Scientist: The target is a STAS/SEC14 domain-containing protein.

Target sequence: MNNENPRIEWSQISGKECLRFIFGERLTVKEAEVAISEWRKAFQSRIDKSIILIWDCNKMKGYDSDARVKWTEALKEMKSQIDSIWLISESQIIRMGASVMGFFTSLEIKAISSEAEIAV

Starting minibinder: SNKPYEKMSDEEFFRVFHARLQKLIRLIRESGADKEFIELMEQVQEGLENGDQELIAEAVKKIDALLDEVLAKQ

Computed backbone of the complex, before any changes:
């Protein structure tokens, strides 16, 4: 059975629109391509709005280097519509990877250990 | 300067180093990243993706030294 991750859904926090990504254990380059296409469509449906990104990485244990490259390119492409980025993981390694990605993209990726830490 | 890294658990080590790395990133954004720091960040990224803790540990030592140098100039 083929698993399609991440799942992508709209949500709200305090009346602000959020695009939520629920990742599996490993992000492959194929999964990243599908997810980025959905992400792009979601942003296009809200062209005049800034959107909060929520990356639920609690199941994540790793990702393909090519997936990270494509994700970085997507961040740069859609940067002007991003309000803030929250990455949720109990893994310090995954959270450190978010800080490294933030450096290379010139974005602040707020890596937290619990969704309760989100502050909008 | 405080607790040596070798006396830390892996979780404590990554948490402490992550905080110091974030501080260095902020300082370098204000003054511009040089080639040495970019290469160290690429080494950390490679180590994280491949699960290569020795590659990360090598970069950690150099990043710490760089942070100390940057702070000493203030």
């Amino acid at each position: 059975m083929n698993n399609e991750n991440p799942r992508i859904e709209w949500s709200q926090i305090s009346g602000k629109e959020c695009l939520r990504f629920i990742f599996g254990e490993r992000l492959t380059v194929k999964e990243a391509e599908v997810a980025i296409s959905e992400w792009r469509k979601a942003f296009q449906s809200r062209i005049d709005k800034s959107i909060i990104l929520i990356w639920d990485c609690n199941k994540m244990k790793g990702y393909d280097s090519d997936a990270r490259v494509k994700w970085t390119e997507a961040l740069k492409e859609m940067k002007s519509q991003i309000d803030s980025i929250w990455l949720i993981s109990e893994s310090q390694i995954i959270r450190m990877g978010a800080s490294v990605m933030g450096f290379f993209t010139s974005l602040e990726i707020k890596a937290i250990s619990s969704e309760a830490e989100i502050a909008v | 300067s405080n607790k040596p890294y070798e006396k830390m658990s892996d979780e404590e080590f990554f948490r402490v180093f992550h905080a110091r790395l974030q501080k260095l990133i902020r300082l370098i954004r204000e003054s511009g990243a040089d080639k040495e720091f970019i290469e160290l960040m690429e080494q950390v990224q490679e180590g994280l993706e491949n699960g290569d803790q020795e590659l990360i540990a090598e970069a950690v030592k150099k990043i710490d030294a760089l942070l100390d140098e940057v702070l000493a100039k203030q």

All structures and binding effects discussed here are computed, not measured.

The first step is I38V/E42L, in the binder's second helix. Ile38 grazes target Phe103 and Phe104, and Glu42 rests against Phe104. What happens?

Colleague: The variant is predicted to bind more weakly, so the starting design remains the parent. Val38 meets target Phe103 and Leu42 meets Phe104, but binder Ala33, Gln45 and Leu48 lose some packing. Neither mutation can be blamed alone.

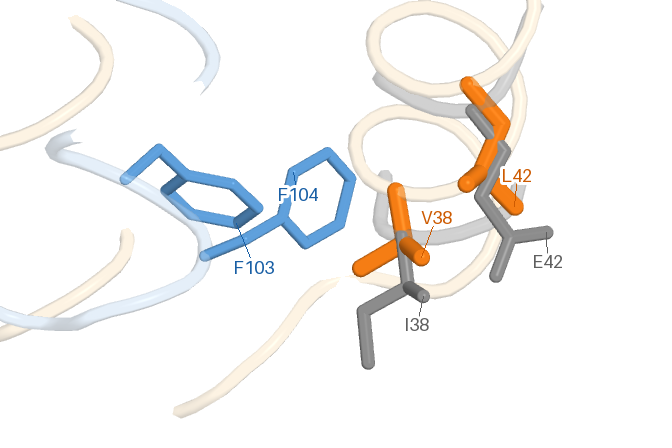
I38V/E42L beside target Phe103 and Phe104, with old side chains gray, new ones orange and target residues blue. Each close-up shows one of several predicted models, with close polar atoms joined by dashes; the text goes by what most predictions agree on, which may be fewer bonds.

Scientist: What about L21Y/A33L? Leu21, in the first helix, brushes target Met96 and Val100, while Ala33, in the second, sits against Phe103.

Colleague: That scores far below the parent, with no reliable bound arrangement. Both side chains grow, so crowding is a possible cause.

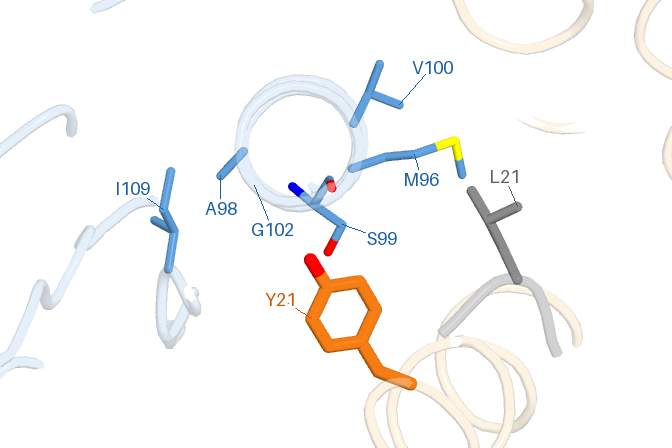
L21Y overlaid on the parent's pose, near target Met96, Ser99 and Val100.

Scientist: Next is F14Y/E30G/E49D. In the first helix, Phe14 lies against target Gln92, Ile93 and Met96, and Glu30 has no lasting contact. In the second, Glu49 touches target Tyr63, hydrogen-bonds to Ser65 and forms a salt bridge with Arg68.

Colleague: Together these are predicted to strengthen binding, and the variant becomes the parent. Asp49 keeps the salt bridge and hydrogen-bonds to both Tyr63 and Ser65 of the target. Tyr14 covers target Ile93 and Met96, and Gly30 stays out of contact. The shorter acid may fit this polar patch better, though its contribution isn't isolated.

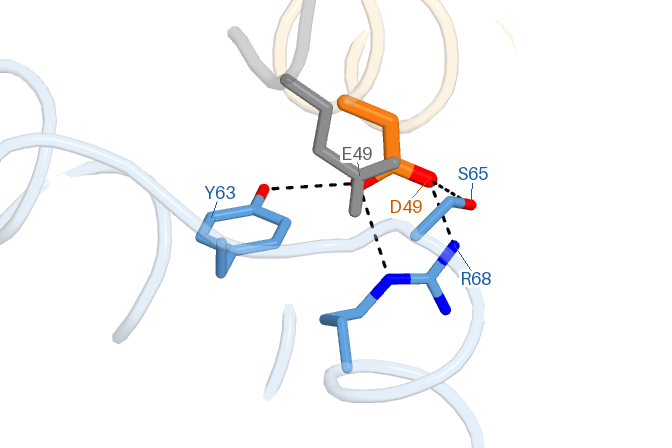
E49D with target Tyr63, Ser65 and Arg68.

Scientist: And E42L/V60M? Glu42 still leans on target Phe104, while Val60, in the third helix, makes no consistent contact.

Colleague: This design is predicted to bind more tightly, and both mutations carry forward. Leu42 lies against target Phe104, and Met60 just reaches Met96. Binder Leu21 and Ile25 gain packing on target Met96 and Ser99 respectively, while binder Tyr14, Phe17 and Phe37 lose some. Leucine plausibly suits an aromatic neighbor better than a charged group does, but E42L scored below its parent when paired with I38V, so the accompanying changes seem to matter.

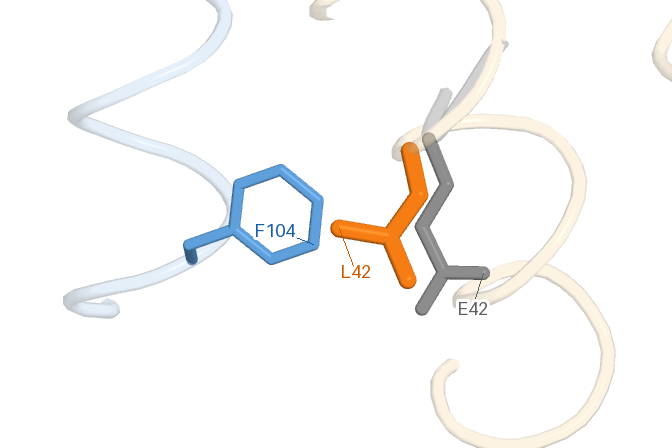
E42L next to target Phe104.

Scientist: How does V44E/M60H fare? Val44, in the second helix, lightly touches target Met96 and Val100, and Met60 skims Met96.

Colleague: It is predicted to weaken binding sharply, and the binder cannot be placed with confidence. Burying a charge beside those nonpolar target residues would probably be costly, though the histidine may contribute too.

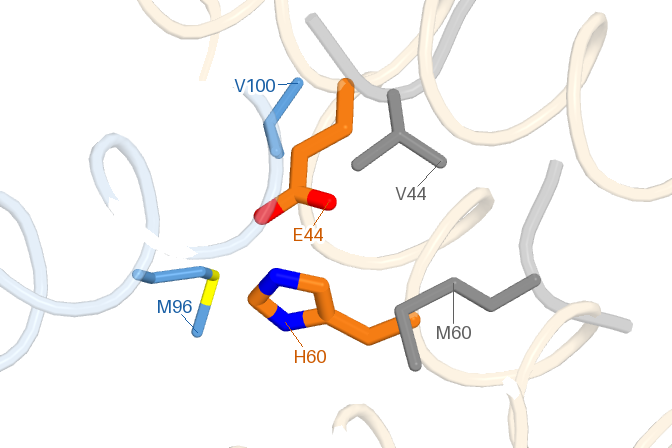
V44E/M60H with target Met96 and Val100.

Scientist: Then R15H/L48D. Arg15, in the first helix, contacts target Gln92, and Leu48, in the second, contacts Met96.

Colleague: The pair scores far below the parent and yields no dependable pose. I suspect aspartate is a poor substitute for leucine against a greasy methionine, but the loss of Arg15 could also count.

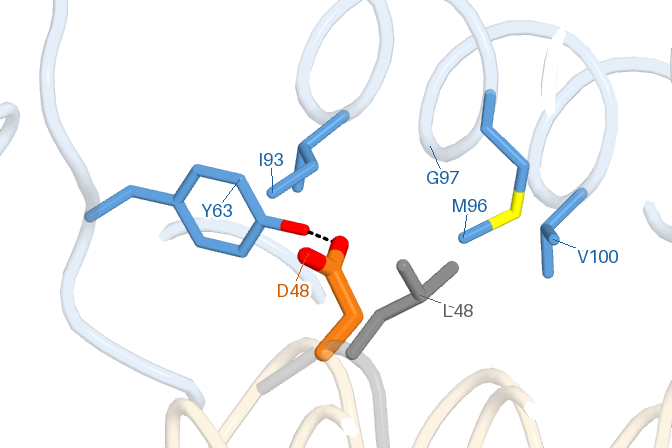
L48D among target Tyr63, Ile93, Met96, Gly97 and Val100.

Scientist: K35D/Q43R changes two second-helix residues, neither in regular contact with the target. What is the effect?

Colleague: The variant is predicted to bind much more weakly. Neither new residue engages the target, yet binder Arg29 loses its hydrogen bond to the backbone of target Gly102, and binder Leu21 and Ile25 lose packing as other contacts form. The contacts don't explain a drop this large.

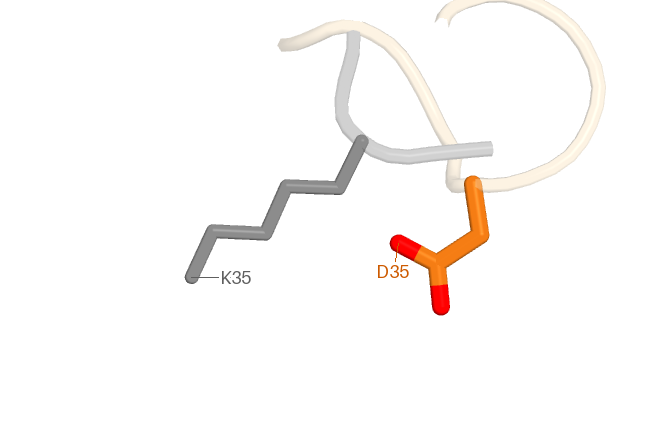
K35D with the parent overlaid on the new pose and no target residue near enough to draw.

Scientist: Consider Y14N/F37T/L48W. Tyr14 now rests on target Gln92 and Ile93, Phe37 in the second helix grazes target Phe103, and Leu48 meets Met96.

Colleague: It scores far below the parent, without a trustworthy pose. Removing two aromatic rings could cost packing, and tryptophan may be too bulky at position 48.

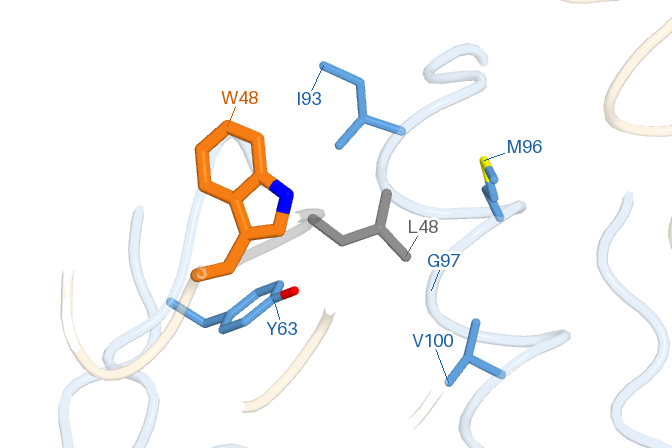
L48W overlaid on the parent's pose, near target Tyr63, Ile93 and Met96.

Scientist: What of R15A/Q22N/D49E? Arg15 touches target Gln92, and Gln22, in the first helix, brushes target Ser99. Asp49 bonds to target Tyr63 and pairs with Arg68.

Colleague: These are predicted to weaken binding greatly. Ala15 loses contact, Asn22 remains marginal, and Glu49 keeps the salt bridge while hydrogen-bonding to target Tyr63 and Ser65. So glutamate can reach the same partners, and the cost may lie elsewhere: binder His18, for instance, loses its bond to the backbone of target Arg95.

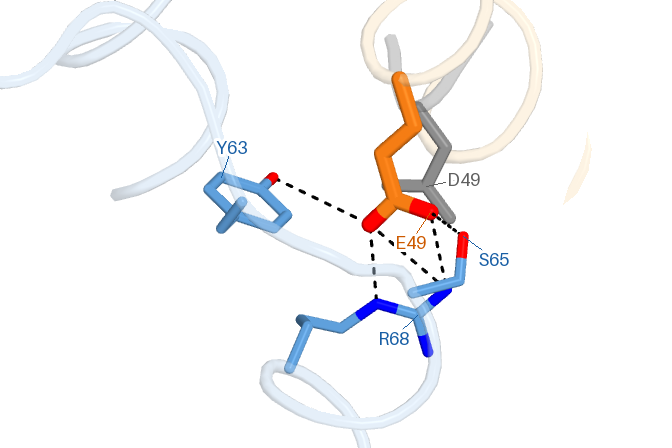
D49E with target Tyr63, Ser65 and Arg68.

Scientist: H18Y/Q22E/R29L runs along the first helix. His18 nestles against target Arg95 and Met96, hydrogen-bonding to the Arg95 backbone and to Ser99. Gln22 skims target Ser99, and Arg29 bonds to the Gly102 backbone.

Colleague: That design is predicted to bind far more weakly. Tyr18 only grazes target Ser99, and Glu22 and Leu29 make no lasting contact. Leucine's side chain cannot donate a hydrogen bond, and tyrosine probably cannot reproduce histidine's geometry.

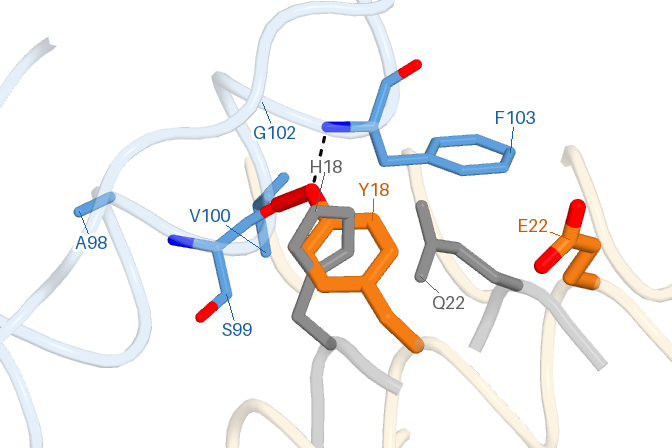
H18Y/Q22E near target Ser99, Gly102 and Phe103, with the parent overlaid on the new pose.

Scientist: And I25V/L42E? Ile25, in the first helix, spans target Ser99 and Phe103, and Leu42 adjoins Phe104.

Colleague: It scores far below the parent. Val25 retains only target Phe103, while Glu42 still touches Phe104. Binder His18 and Arg29 both lose their bonds to the target backbone. Less nonpolar surface may seat the helices less snugly.

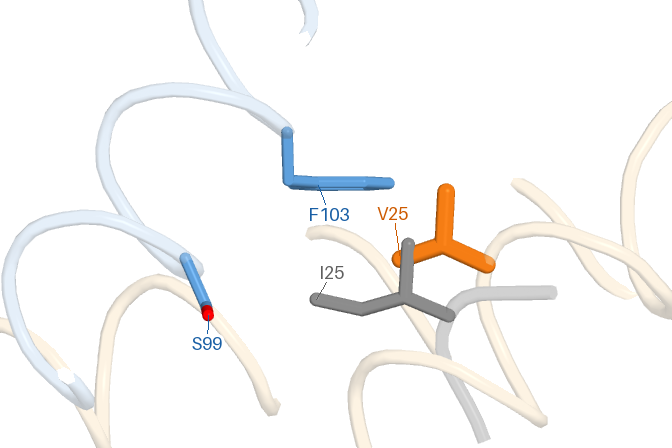
I25V beside target Ser99 and Phe103.

Scientist: R15L/R29E replaces the arginine lying on target Gln92 and the one bonded to the Gly102 backbone. What follows?

Colleague: The step is predicted to weaken binding substantially. Neither replacement holds a target contact. Glutamate cannot donate to a backbone carbonyl as arginine can, which may explain part of the loss.

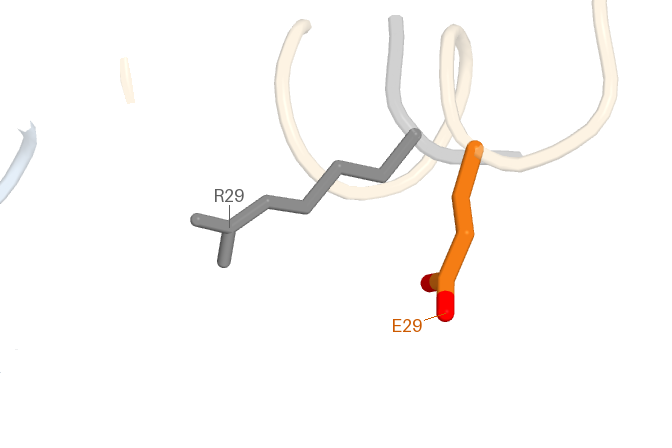
R29E with the parent overlaid on the new pose and no target residue within drawing range.

Scientist: Now Y14F/H18K. Tyr14 contacts target Gln92 and Ile93, and His18 engages target Arg95, Met96 and Ser99.

Colleague: This variant is predicted to bind much more weakly, and its pose moves. Phe14 merely brushes target Ser99, and Lys18 finds no stable partner. Since the starting design packed Phe14 against the target, losing the histidine seems the likelier cause.

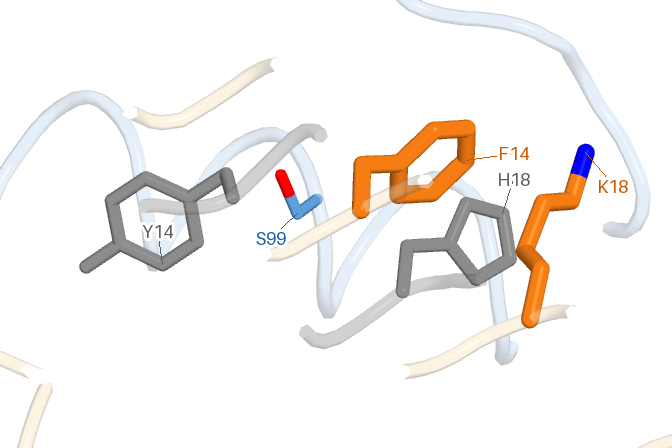
Y14F/H18K near target Ser99, with the parent overlaid on the new pose.

Scientist: How about R29K/L48M? Arg29 bonds to the backbone of target Gly102, and Leu48 rests on Met96.

Colleague: The result scores far below the parent. Met48 reaches target Ile93, Met96 and Gly97, but Lys29 holds no contact, and binder His18 loses its backbone bond. Positive charge alone may not suffice at position 29, where arginine offers a longer reach.

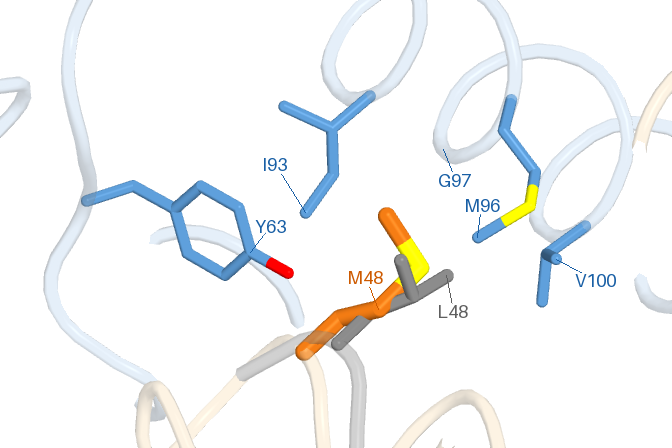
L48M with target Ile93, Met96, Gly97 and their neighbors.

Scientist: L42I/L48K/D49E is all in the second helix. Leu42 meets target Phe104, Leu48 meets target Met96, and Asp49 engages target Tyr63 and Arg68.

Colleague: The combination is predicted to weaken binding severely, and no convincing pose emerges. As with L48D, a charge beside target Met96 is a plausible culprit, although neither step changes that position alone.

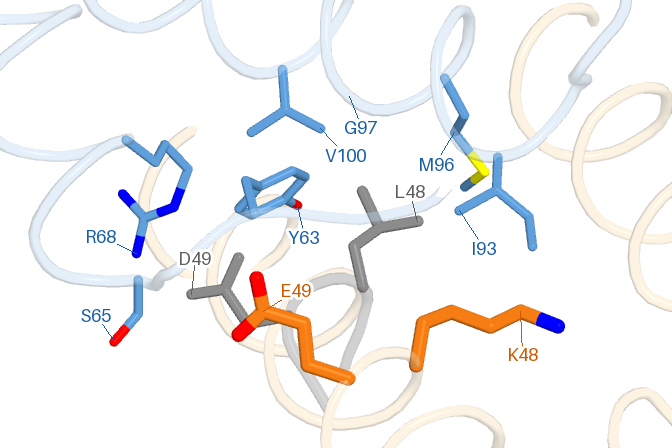
L48K/D49E overlaid on the parent's pose, near target Tyr63, Arg68 and Met96.

Scientist: What does Y14H/F17W/I25N do in the first helix? Tyr14 lies on target Gln92 and Ile93, Phe17 grazes target Met96, and Ile25 covers target Ser99 and Phe103.

Colleague: It scores far below the parent, with the binder repositioned. His14 contacts target Arg95 and bonds to the Ala111 backbone, Trp17 meets target Met96, and Asn25 touches Phe103. Binder His18 loses its hold on target Arg95, and the new contacts apparently don't compensate.

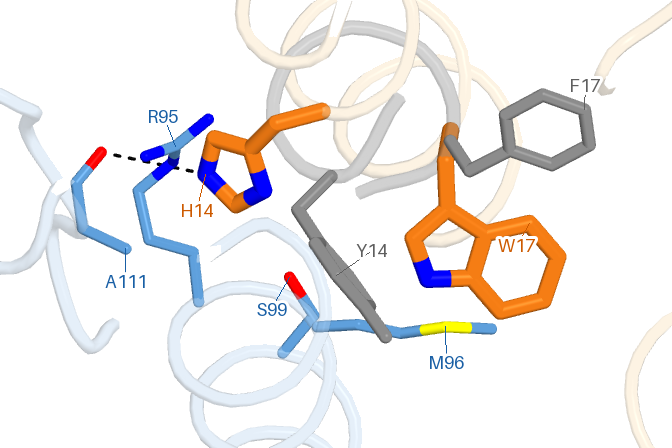
Y14H/F17W near target Arg95, Met96, Ser99 and Ala111, with the parent overlaid on the new pose.

Scientist: And L42F/L48F, at the leucines facing target Phe104 and Met96?

Colleague: That variant is predicted to bind far more weakly. Phe42 keeps target Phe104, and Phe48 contacts target Ile93, Met96 and Gly97. Packing also grows elsewhere, so the contacts don't account for the result. The rigid rings might introduce strain.

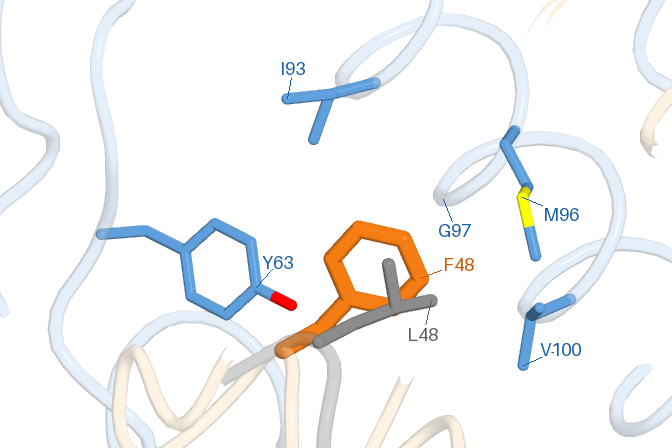
L48F among target Tyr63, Ile93, Met96, Gly97 and Val100.

Scientist: Which design comes out best overall?

Colleague: The parent formed in the fourth step, carrying F14Y/E30G/E42L/E49D/V60M. It is predicted to bind far more tightly than the starting design, with a confidently modelled interface.

Its sequence is: SNKPYEKMSDEEFYRVFHARLQKLIRLIRGSGADKEFIELMLQVQEGLDNGDQELIAEAMKKIDALLDEVLAKQ

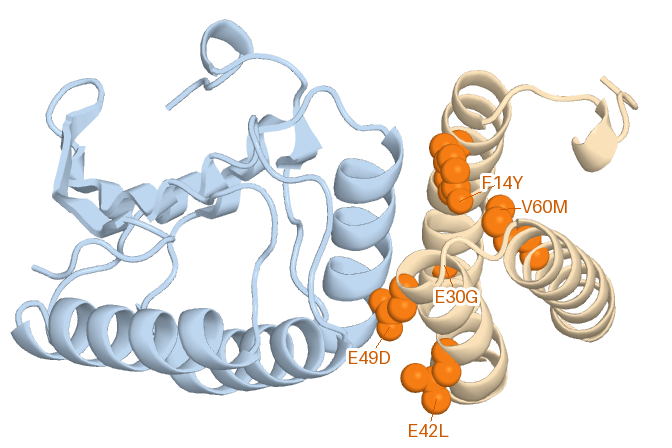
The final complex, with the target pale blue, the binder pale orange and side chains that differ from the start as orange spheres.

Scientist: So what does this target want from a binder?

Colleague: The predictions favor a nonpolar center with well-placed polar anchors. Binder Leu21 and Leu48 cover target Met96, while binder Ile25, Met41 and Leu42 between them cover target Val100, Phe103 and Phe104. Medium-sized hydrophobic side chains seem to suit those places. Around them, binder Tyr14 and Arg15 rest on target Gln92, with the tyrosine also on Ile93, and binder Gln45 lies against target Arg68 and Val100.

The favored anchors are histidine at 18 for target Ser99 and the Arg95 backbone, arginine at 29 for the target's Gly102 backbone, and an acid at 49, aspartate in the best design, for target Tyr63 and Arg68.

The predictions disfavor replacing His18 or Arg29, putting charge at binder positions 44 or 48, adding aromatic bulk at 21 or 48, and shrinking Ile25. Because every step combines mutations, these preferences are inferences. Extra contacts alone don't ensure tighter predicted binding, and positions away from the target aren't necessarily safe to change.